Side-chain replacements in a minibinder against a Pseudomonas DUF3077 protein

The target is a DUF3077 domain-containing protein from Pseudomonas.

Target sequence: MTTAPCFLDLLIRVDQDFPSEFAPGAHLTDEQTQQLERISNAAAQSVTTLTSGIAAVGEMLAWIGDKEEISGDALVSLGWLLNHLGETTCRLHDEARHAEYKLKTLPRSAPQNTTSPVRGAEVSQ

Starting binder sequence: NKMSSKEISEQLAKMAIAIKARILAYIAEQNGDEIKADEFRDILEQLENGEISPLEAARRIREVLKQ

Computed backbone of the complex, before any changes:
Amino acid sequence: MTTAPCFLDLLIRVDQDFPSEFAPGAHLTDEQTQQLERISNAAAQSVTTLTSGIAAVGEMLAWIGDKEEISGDALVSLGWLLNHLGETTCRLHDEARHAEYKLKTLPRSAPQNTTSPVRGAEVSQ
Amino acid sequence: NKMSSKEISEQLAKMAIAIKARILAYIAEQNGDEIKADEFRDILEQLENGEISPLEAARRIREVLKQ
Repeated sequence: MTTAPCFLDLLIRVDQDFPSEFAPGAHLTDEQTQQLERISNAAAQSVTTLTSGIAAVGEMLAWIGDKEEISGDALVSLGWLLNHLGETTCRLHDEARHAEYKLKTLPRSAPQNTTSPVRGAEVSQ
Repeated sequence: NKMSSKEISEQLAKMAIAIKARILAYIAEQNGDEIKADEFRDILEQLENGEISPLEAARRIREVLKQ
């Protein structure tokens, strides 16, 4: 929920690109289901990779920085990189969780009866 | 007054390991594992307060993950 443009605006937004789980009559098509599964899996894999990579860089900095002088330019670049990767990782985790929630919550076919209450969670298969 | 290369490297290492601890605490919380979430948050606090080094924090994070 930022008002300024940023890199994260380039990433898919599950809450905007797929049906709201709170909208009456909403359901997932087969294509949408496959897309959400791909998004969830890809984002989760990326979170694991990014989290491990961030920590590896941190451990290398702790070892190398104690023993070698690293250039100021390299350190500034690393600072920006780590901040960027951390923010991206958190966003990807949120997207993966939201994709999983939609997969769990939304039915695969449209409800057949318009009189159904929209308040209750619909049990989906 | 300017931080040395060694001091900046230490701060970046601290930042990187803190990011991992924060992300893992967030994931554990979302999964309902409050014990792991608390353990990661404790590591994060001790790291940020300077009570443990980035390498020690990384080691303790690996121990929590083995549980």

All structures and binding outcomes described here are computed predictions, not measurements.

1. The first mutant makes the binder replacements Ser5Thr, Lys20Ala and Gln30Arg. It is predicted to bind far worse than the start, which remains the current lead. All three sit in helix 1, where Ser5 hydrogen-bonds to the backbone of target Ile70, Lys20 lies against target Thr51 and Ala55, and the Gln30 backbone bonds to target Arg97. The mutant cannot be placed reliably, so the cause is unresolved.

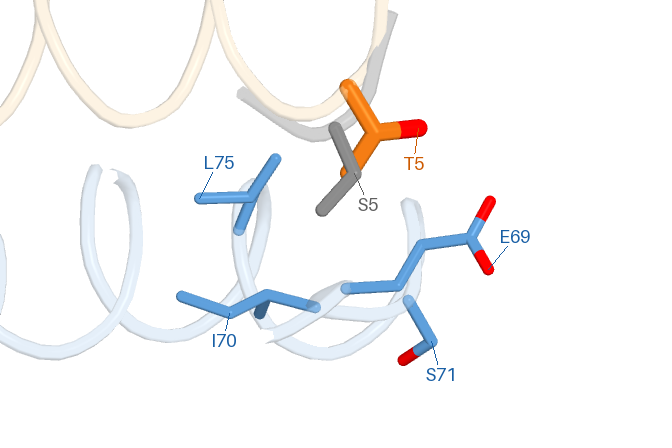
Ser5Thr beside target Glu69 and Ile70, with the old side chain gray, the new one orange and target residues blue. Each close-up shows one of several predicted models, with close polar atoms joined by dashes; some don't hold up in repeat predictions, and the text doesn't count them.

2. Lys6Arg, Leu12Met and Ile19Val bring a large predicted loss, with no dependable binding geometry. In the current lead, Lys6 forms a salt bridge with target Asp66, Leu12 touches target Leu75, and Ile19 meets target Ile54, Leu82 and Gly86. Each replacement keeps its chemical class, which suggests that shape matters along this helix.

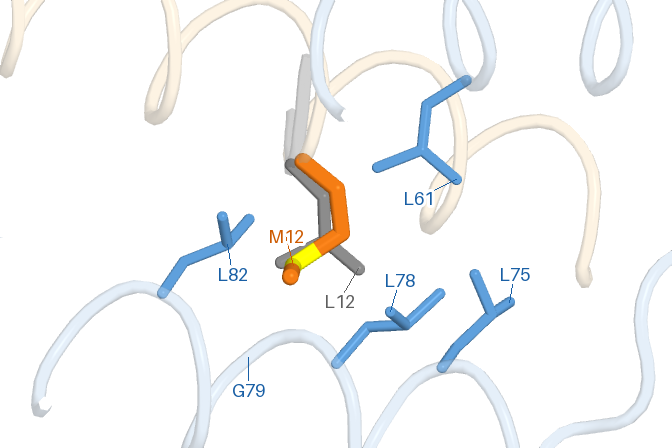
Leu12Met overlaid on the earlier pose, near target Leu75, Gly79 and Leu82.

3. With Ser5Ile, Met15Glu and Gln30Phe, the modelled interaction gets much weaker and the binder's position becomes uncertain. Isoleucine lacks the hydroxyl of Ser5, while glutamate puts a charge where Met15 covers target Gly79 and Leu82. Either could be costly, but neither is tested alone.

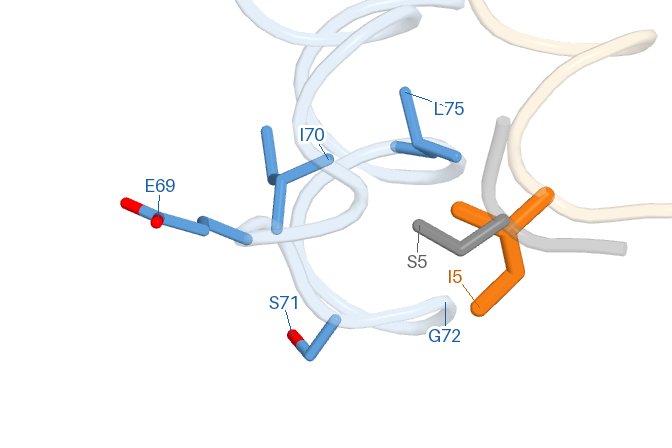
Ser5Ile near target Glu69, Ile70 and Leu75.

4. Ile23Phe, Gln46Lys and Gly50Asp give a predicted gain, and this mutant becomes the current lead. In helix 1, Ile23 contacts target Thr89 and Cys90, whereas the larger phenylalanine reaches target Val47 and Thr51. Binder Leu12 also trades target Leu75 for Gly79 and Leu82. Positions 46, in helix 2, and 50, in a loop, have no lasting target contact before or after, so the ring is a plausible but unproven contributor.

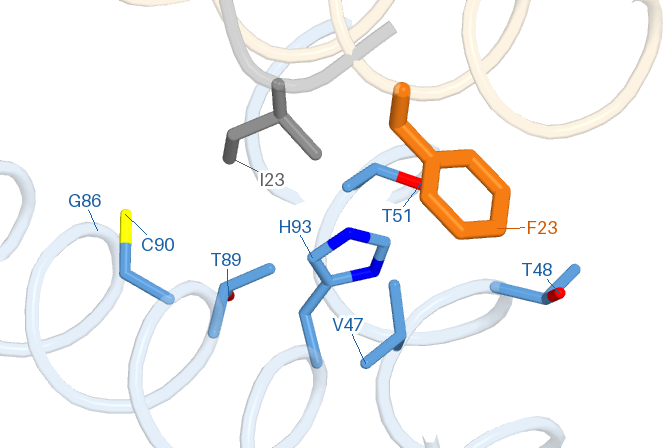
Ile23Phe among target Val47, Thr51, Thr89 and Cys90.

5. The mutant carrying Met15Tyr, Phe23Asn and Tyr26Ser is predicted to bind much worse than the current lead. Tyr15 keeps the contact with target Leu82, but binder Ala16 loses it. Asn23 retains target Thr51 and gives up Val47, while Ser26 only grazes target His93, where the tyrosine rested. Removing both rings probably leaves this part of the target poorly covered.

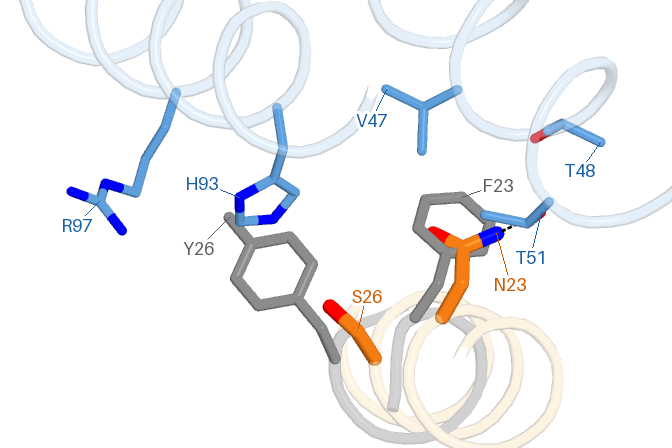
Phe23Asn and Tyr26Ser with target Val47, Thr51 and His93.

6. Combining Ser9Asn, Leu12Phe and Lys20Ile produces a large predicted loss and no trustworthy complex. In the current lead, Ser9 skims target Leu61, Gly65, Ile70 and Leu75, Leu12 fits against target Leu61, Gly79 and Leu82, and Lys20 meets target Ser52 and Ala55. Added bulk at 9 or 12 may crowd the interface.

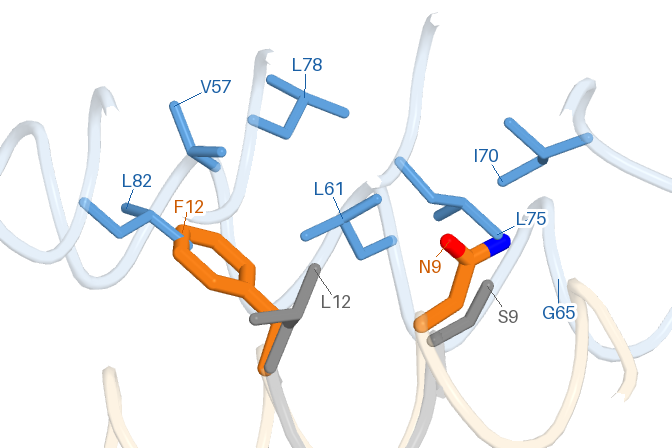
Ser9Asn and Leu12Phe superimposed on the earlier pose, near target Leu61, Gly65 and Leu82.

7. Ser5Asn, Ala16Gly and Leu55Asp make the modelled interaction far weaker, leaving the new contacts undetermined. Glycine removes the methyl group that touches target Ile54 and Leu82, and tends to destabilize helices. In helix 3, Leu55 rests on target Glu59, Ala62 and Trp63, so aspartate could both lose nonpolar contact and repel Glu59. The hydrogen bond from Ser5 is also at risk.

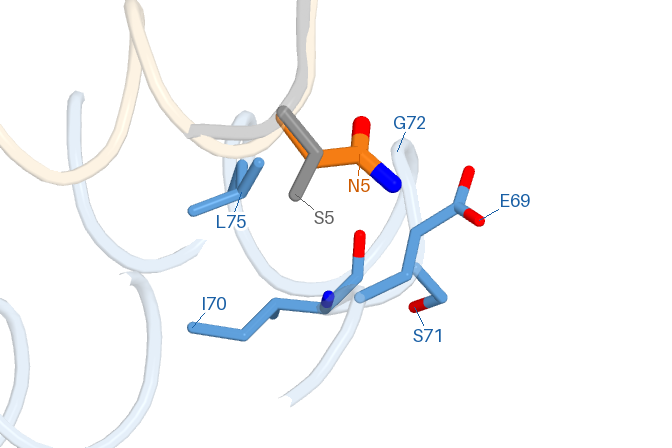
Ser5Asn laid onto the earlier pose, beside target Glu69 and Ile70.

8. Next come Lys6Glu, Ser9Arg and Ala16Gly, which together are predicted to bind far worse. No reliable arrangement emerges. Lys6 only brushes target Gly65 and Asp66 in the current lead, but glutamate would bring like charges close. Arginine needs much more room than Ser9, and the Ala16 methyl is again missing.

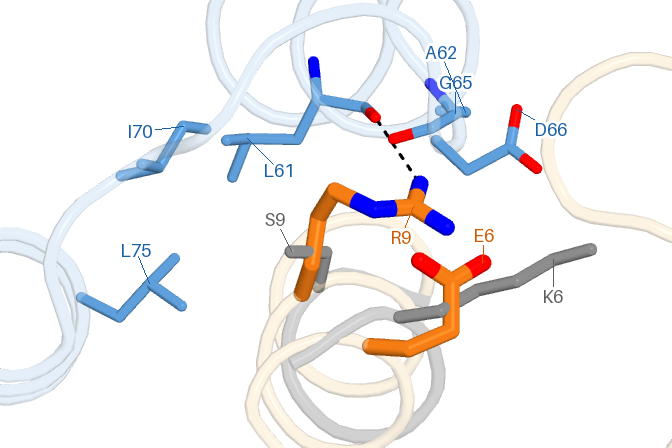
Ser9Arg and Lys6Glu near target Gly65, Asp66 and Ile70.

9. For Lys6Phe, Ala16Gly and Lys20Phe, the result is a large predicted loss without a settled binding mode. Rigid rings replace flexible lysines near target Asp66 and Ala55. Ala16Gly is now common to three weakened mutants, which casts suspicion on it without isolating its effect.

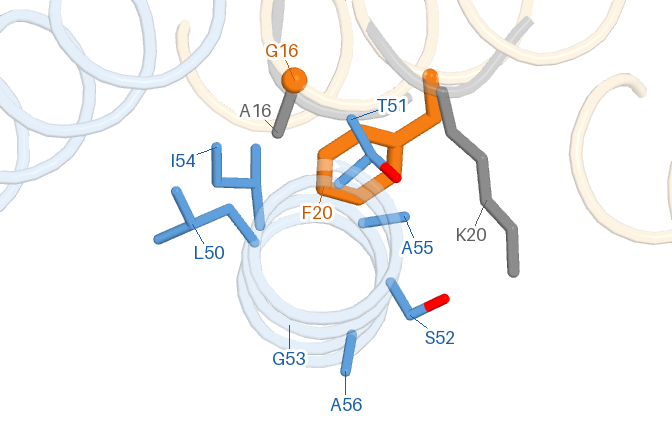
Lys20Phe and Ala16Gly overlaid on the earlier pose, near target Ser52, Ile54 and Ala55.

10. With Ile8Gln, Tyr26Glu and Glu39Gln, the modelled interaction gets stronger, and all three pass into the current lead. Gln8 touches target Leu75 as isoleucine did. Glu26 hydrogen-bonds to target His93, which tyrosine simply lay against, and a carboxylate is a natural partner for a histidine NH. Position 39, in helix 2, still makes no persistent target contact. Elsewhere, Gln30 settles against target Arg97 and Phe23 leaves target Val47. The new bond may help, though its share is unknown.

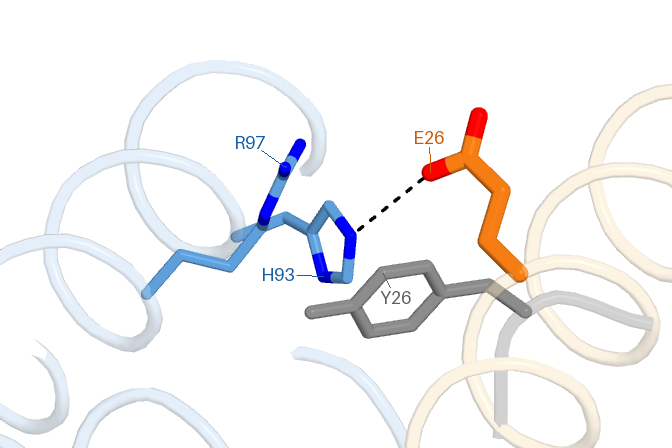
Tyr26Glu with target His93 and Arg97.

11. Glu10Gln, Ile17Leu and Gln30Arg leave predicted binding about the same, so the current lead stays. Unlike Glu10, Gln10 engages target Ala62, touching it and hydrogen-bonding to its backbone. Leu17 keeps target Ala55 and adds Gly58. Arg30 exchanges the contact with target Arg97 for a salt bridge to Glu100, while binder Lys20 loses target Ser52. Extra contacts need not add up to a predicted gain.

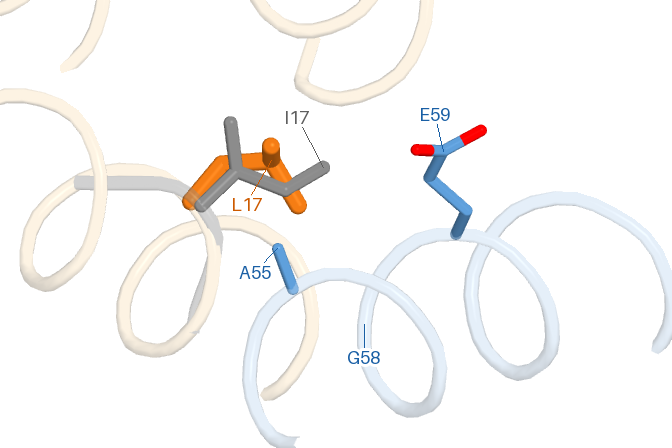
Ile17Leu beside target Ala55, Gly58 and Glu59.

12. Glu10Gln and Ile17Leu return, this time with Lys20Ala. The mutant is predicted to bind better and becomes the current lead. Gln10 again bonds to the target Ala62 backbone, and Leu17 spans target Ala55 and Gly58. Ala20 keeps target Ala55 but gives up Thr51 and Ser52. Binder Ala13, Leu24 and Ile27 pick up target Leu61, Thr51 and Val47, respectively, while binder Leu12, Ala16 and Leu55 lose target Leu61, Ile54 and Glu59. A shorter residue 20 may let the helix resettle, although this mutant also differs from mutant 11 in keeping Gln30.

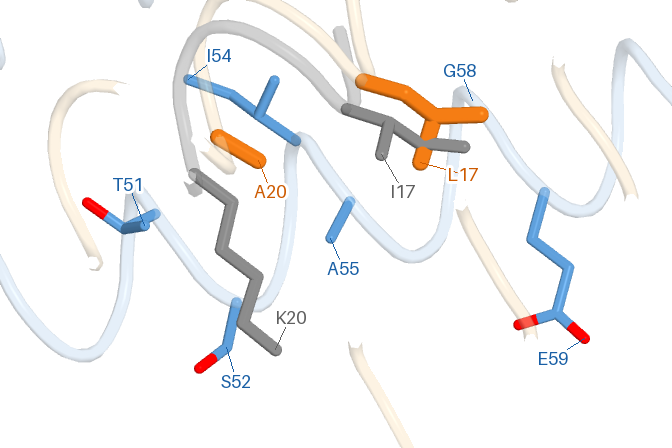
Lys20Ala and Ile17Leu along target Thr51, Ser52, Ala55 and Gly58.

13. Lys6Gln, Ala16Val and Ala58Glu cause a large predicted loss, and the binder has no convincing placement. In the current lead, these positions touch target Asp66, Leu82 and Glu59, respectively. Branched valine may be too bulky at 16, and glutamate at 58, in helix 3, would face another negative charge.

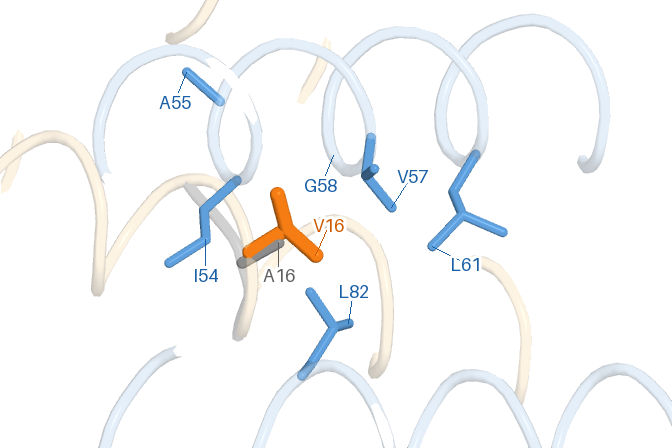
Ala16Val superimposed on the earlier pose, among target Ile54, Gly58 and Leu82.

14. When Ser5Tyr, Ala16Ile and Pro54Val are introduced, the modelled interaction gets much weaker and its geometry is unclear. Tyrosine is unlikely to reproduce the short reach of Ser5 to the target Ile70 backbone, and isoleucine may crowd target Leu82. Binder Pro54 hardly meets target Ala62, but could help shape helix 3.

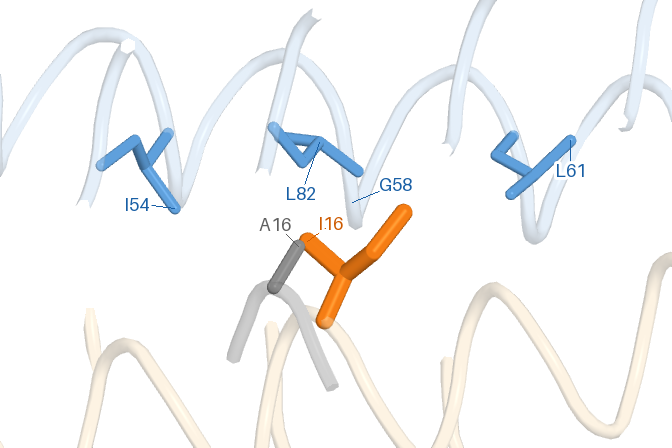
Ala16Ile among target Ile54, Gly58, Leu61 and Leu82.

15. A mutant with Ser9Arg, Leu17Ile and Glu26Pro is predicted to bind far worse. Where Ser9 touches target Gly65, Arg9 reaches target Ile64 and Ile70 and bonds to the backbones of Gly65 and Glu68. Meanwhile, binder Ser5 loses target Glu69 and Ile70, perhaps displaced by the arginine. Ile17 keeps target Gly58 but not Ala55, and Leu12 loses target Gly79. Pro26 touches target His93 without the hydrogen bond and may distort helix 1.

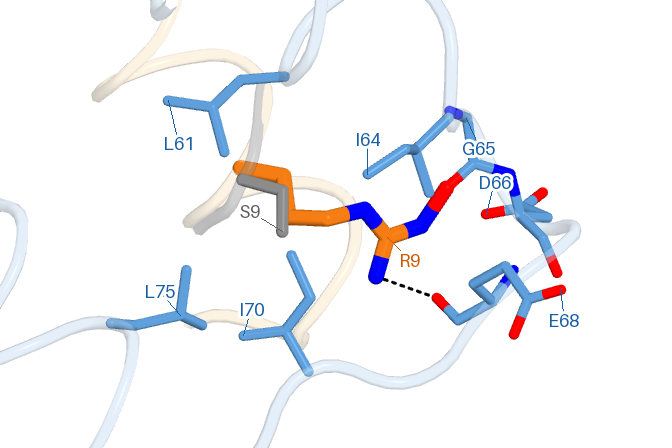
Ser9Arg near target Ile64, Gly65, Glu68 and Ile70.

16. Ala13Ser, Ile27His and Gln30Thr yield a large predicted loss, with no well-defined complex. In the current lead, Ala13 nestles against target Gly58, Leu61 and Ala62, Ile27 meets target Val47, and Gln30 lies along target Arg97. Polar groups at 13 and 27 may be poorly matched to their nonpolar partners.

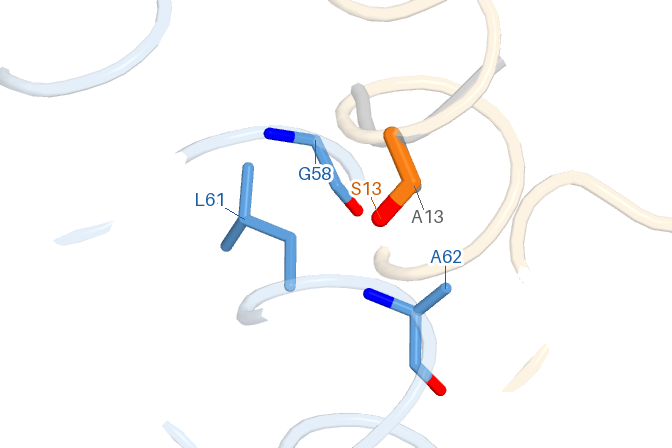
Ala13Ser laid onto the earlier pose, against target Gly58, Leu61 and Ala62.

The best design overall is mutant 12, which has a confidently modelled interface and is predicted to bind far better than the start. It carries Ile8Gln, Glu10Gln, Ile17Leu, Lys20Ala, Ile23Phe, Tyr26Glu, Glu39Gln, Gln46Lys and Gly50Asp.

Final binder sequence: NKMSSKEQSQQLAKMALAIAARFLAEIAEQNGDEIKADQFRDILEKLENDEISPLEAARRIREVLKQ

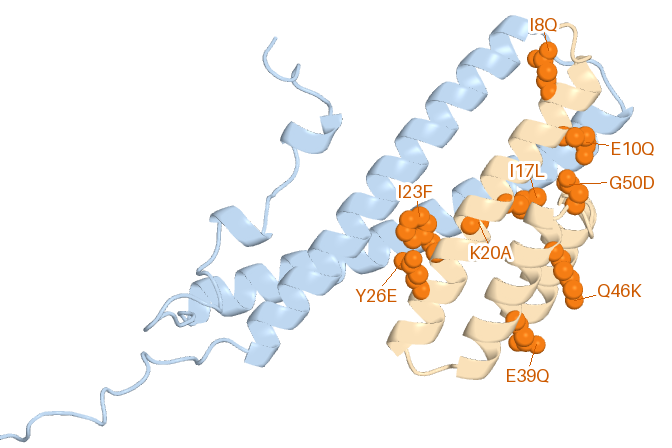
The final complex, with the target pale blue, the binder pale orange and side chains that differ from the start as orange spheres.

Against this target, the predictions favor a helix 1 with a nonpolar middle and polar contacts toward its ends. Because replacements come in groups, each positional preference is an inference. Alanine suits binder positions 13, 16 and 20, facing target Gly58, Leu82 and Ala55. Around them, Leu12, Met15, Leu17 and Ile19 cover a surface that includes target Ile54, Ala55, Leu75 and Leu82. Further along, an aromatic ring at 23 meets target Thr51, Thr89, Cys90 and His93, with Leu24 and Ile27 extending the nonpolar patch.

The favored polar partners are Ser5 for the target Ile70 backbone, Gln10 for the target Ala62 backbone and Glu26 for target His93. Helix 3 adds Leu55 against target Trp63 and a salt bridge from Arg62 to target Glu59.

The predictions disfavor combinations that replace Ser5, enlarge Ser9, put glycine or branched residues at 16, or introduce proline at 26. They also argue against polar side chains at 13, 15, 23 and 27, and against acidic ones at 6, 55 and 58, near target Asp66 and Glu59.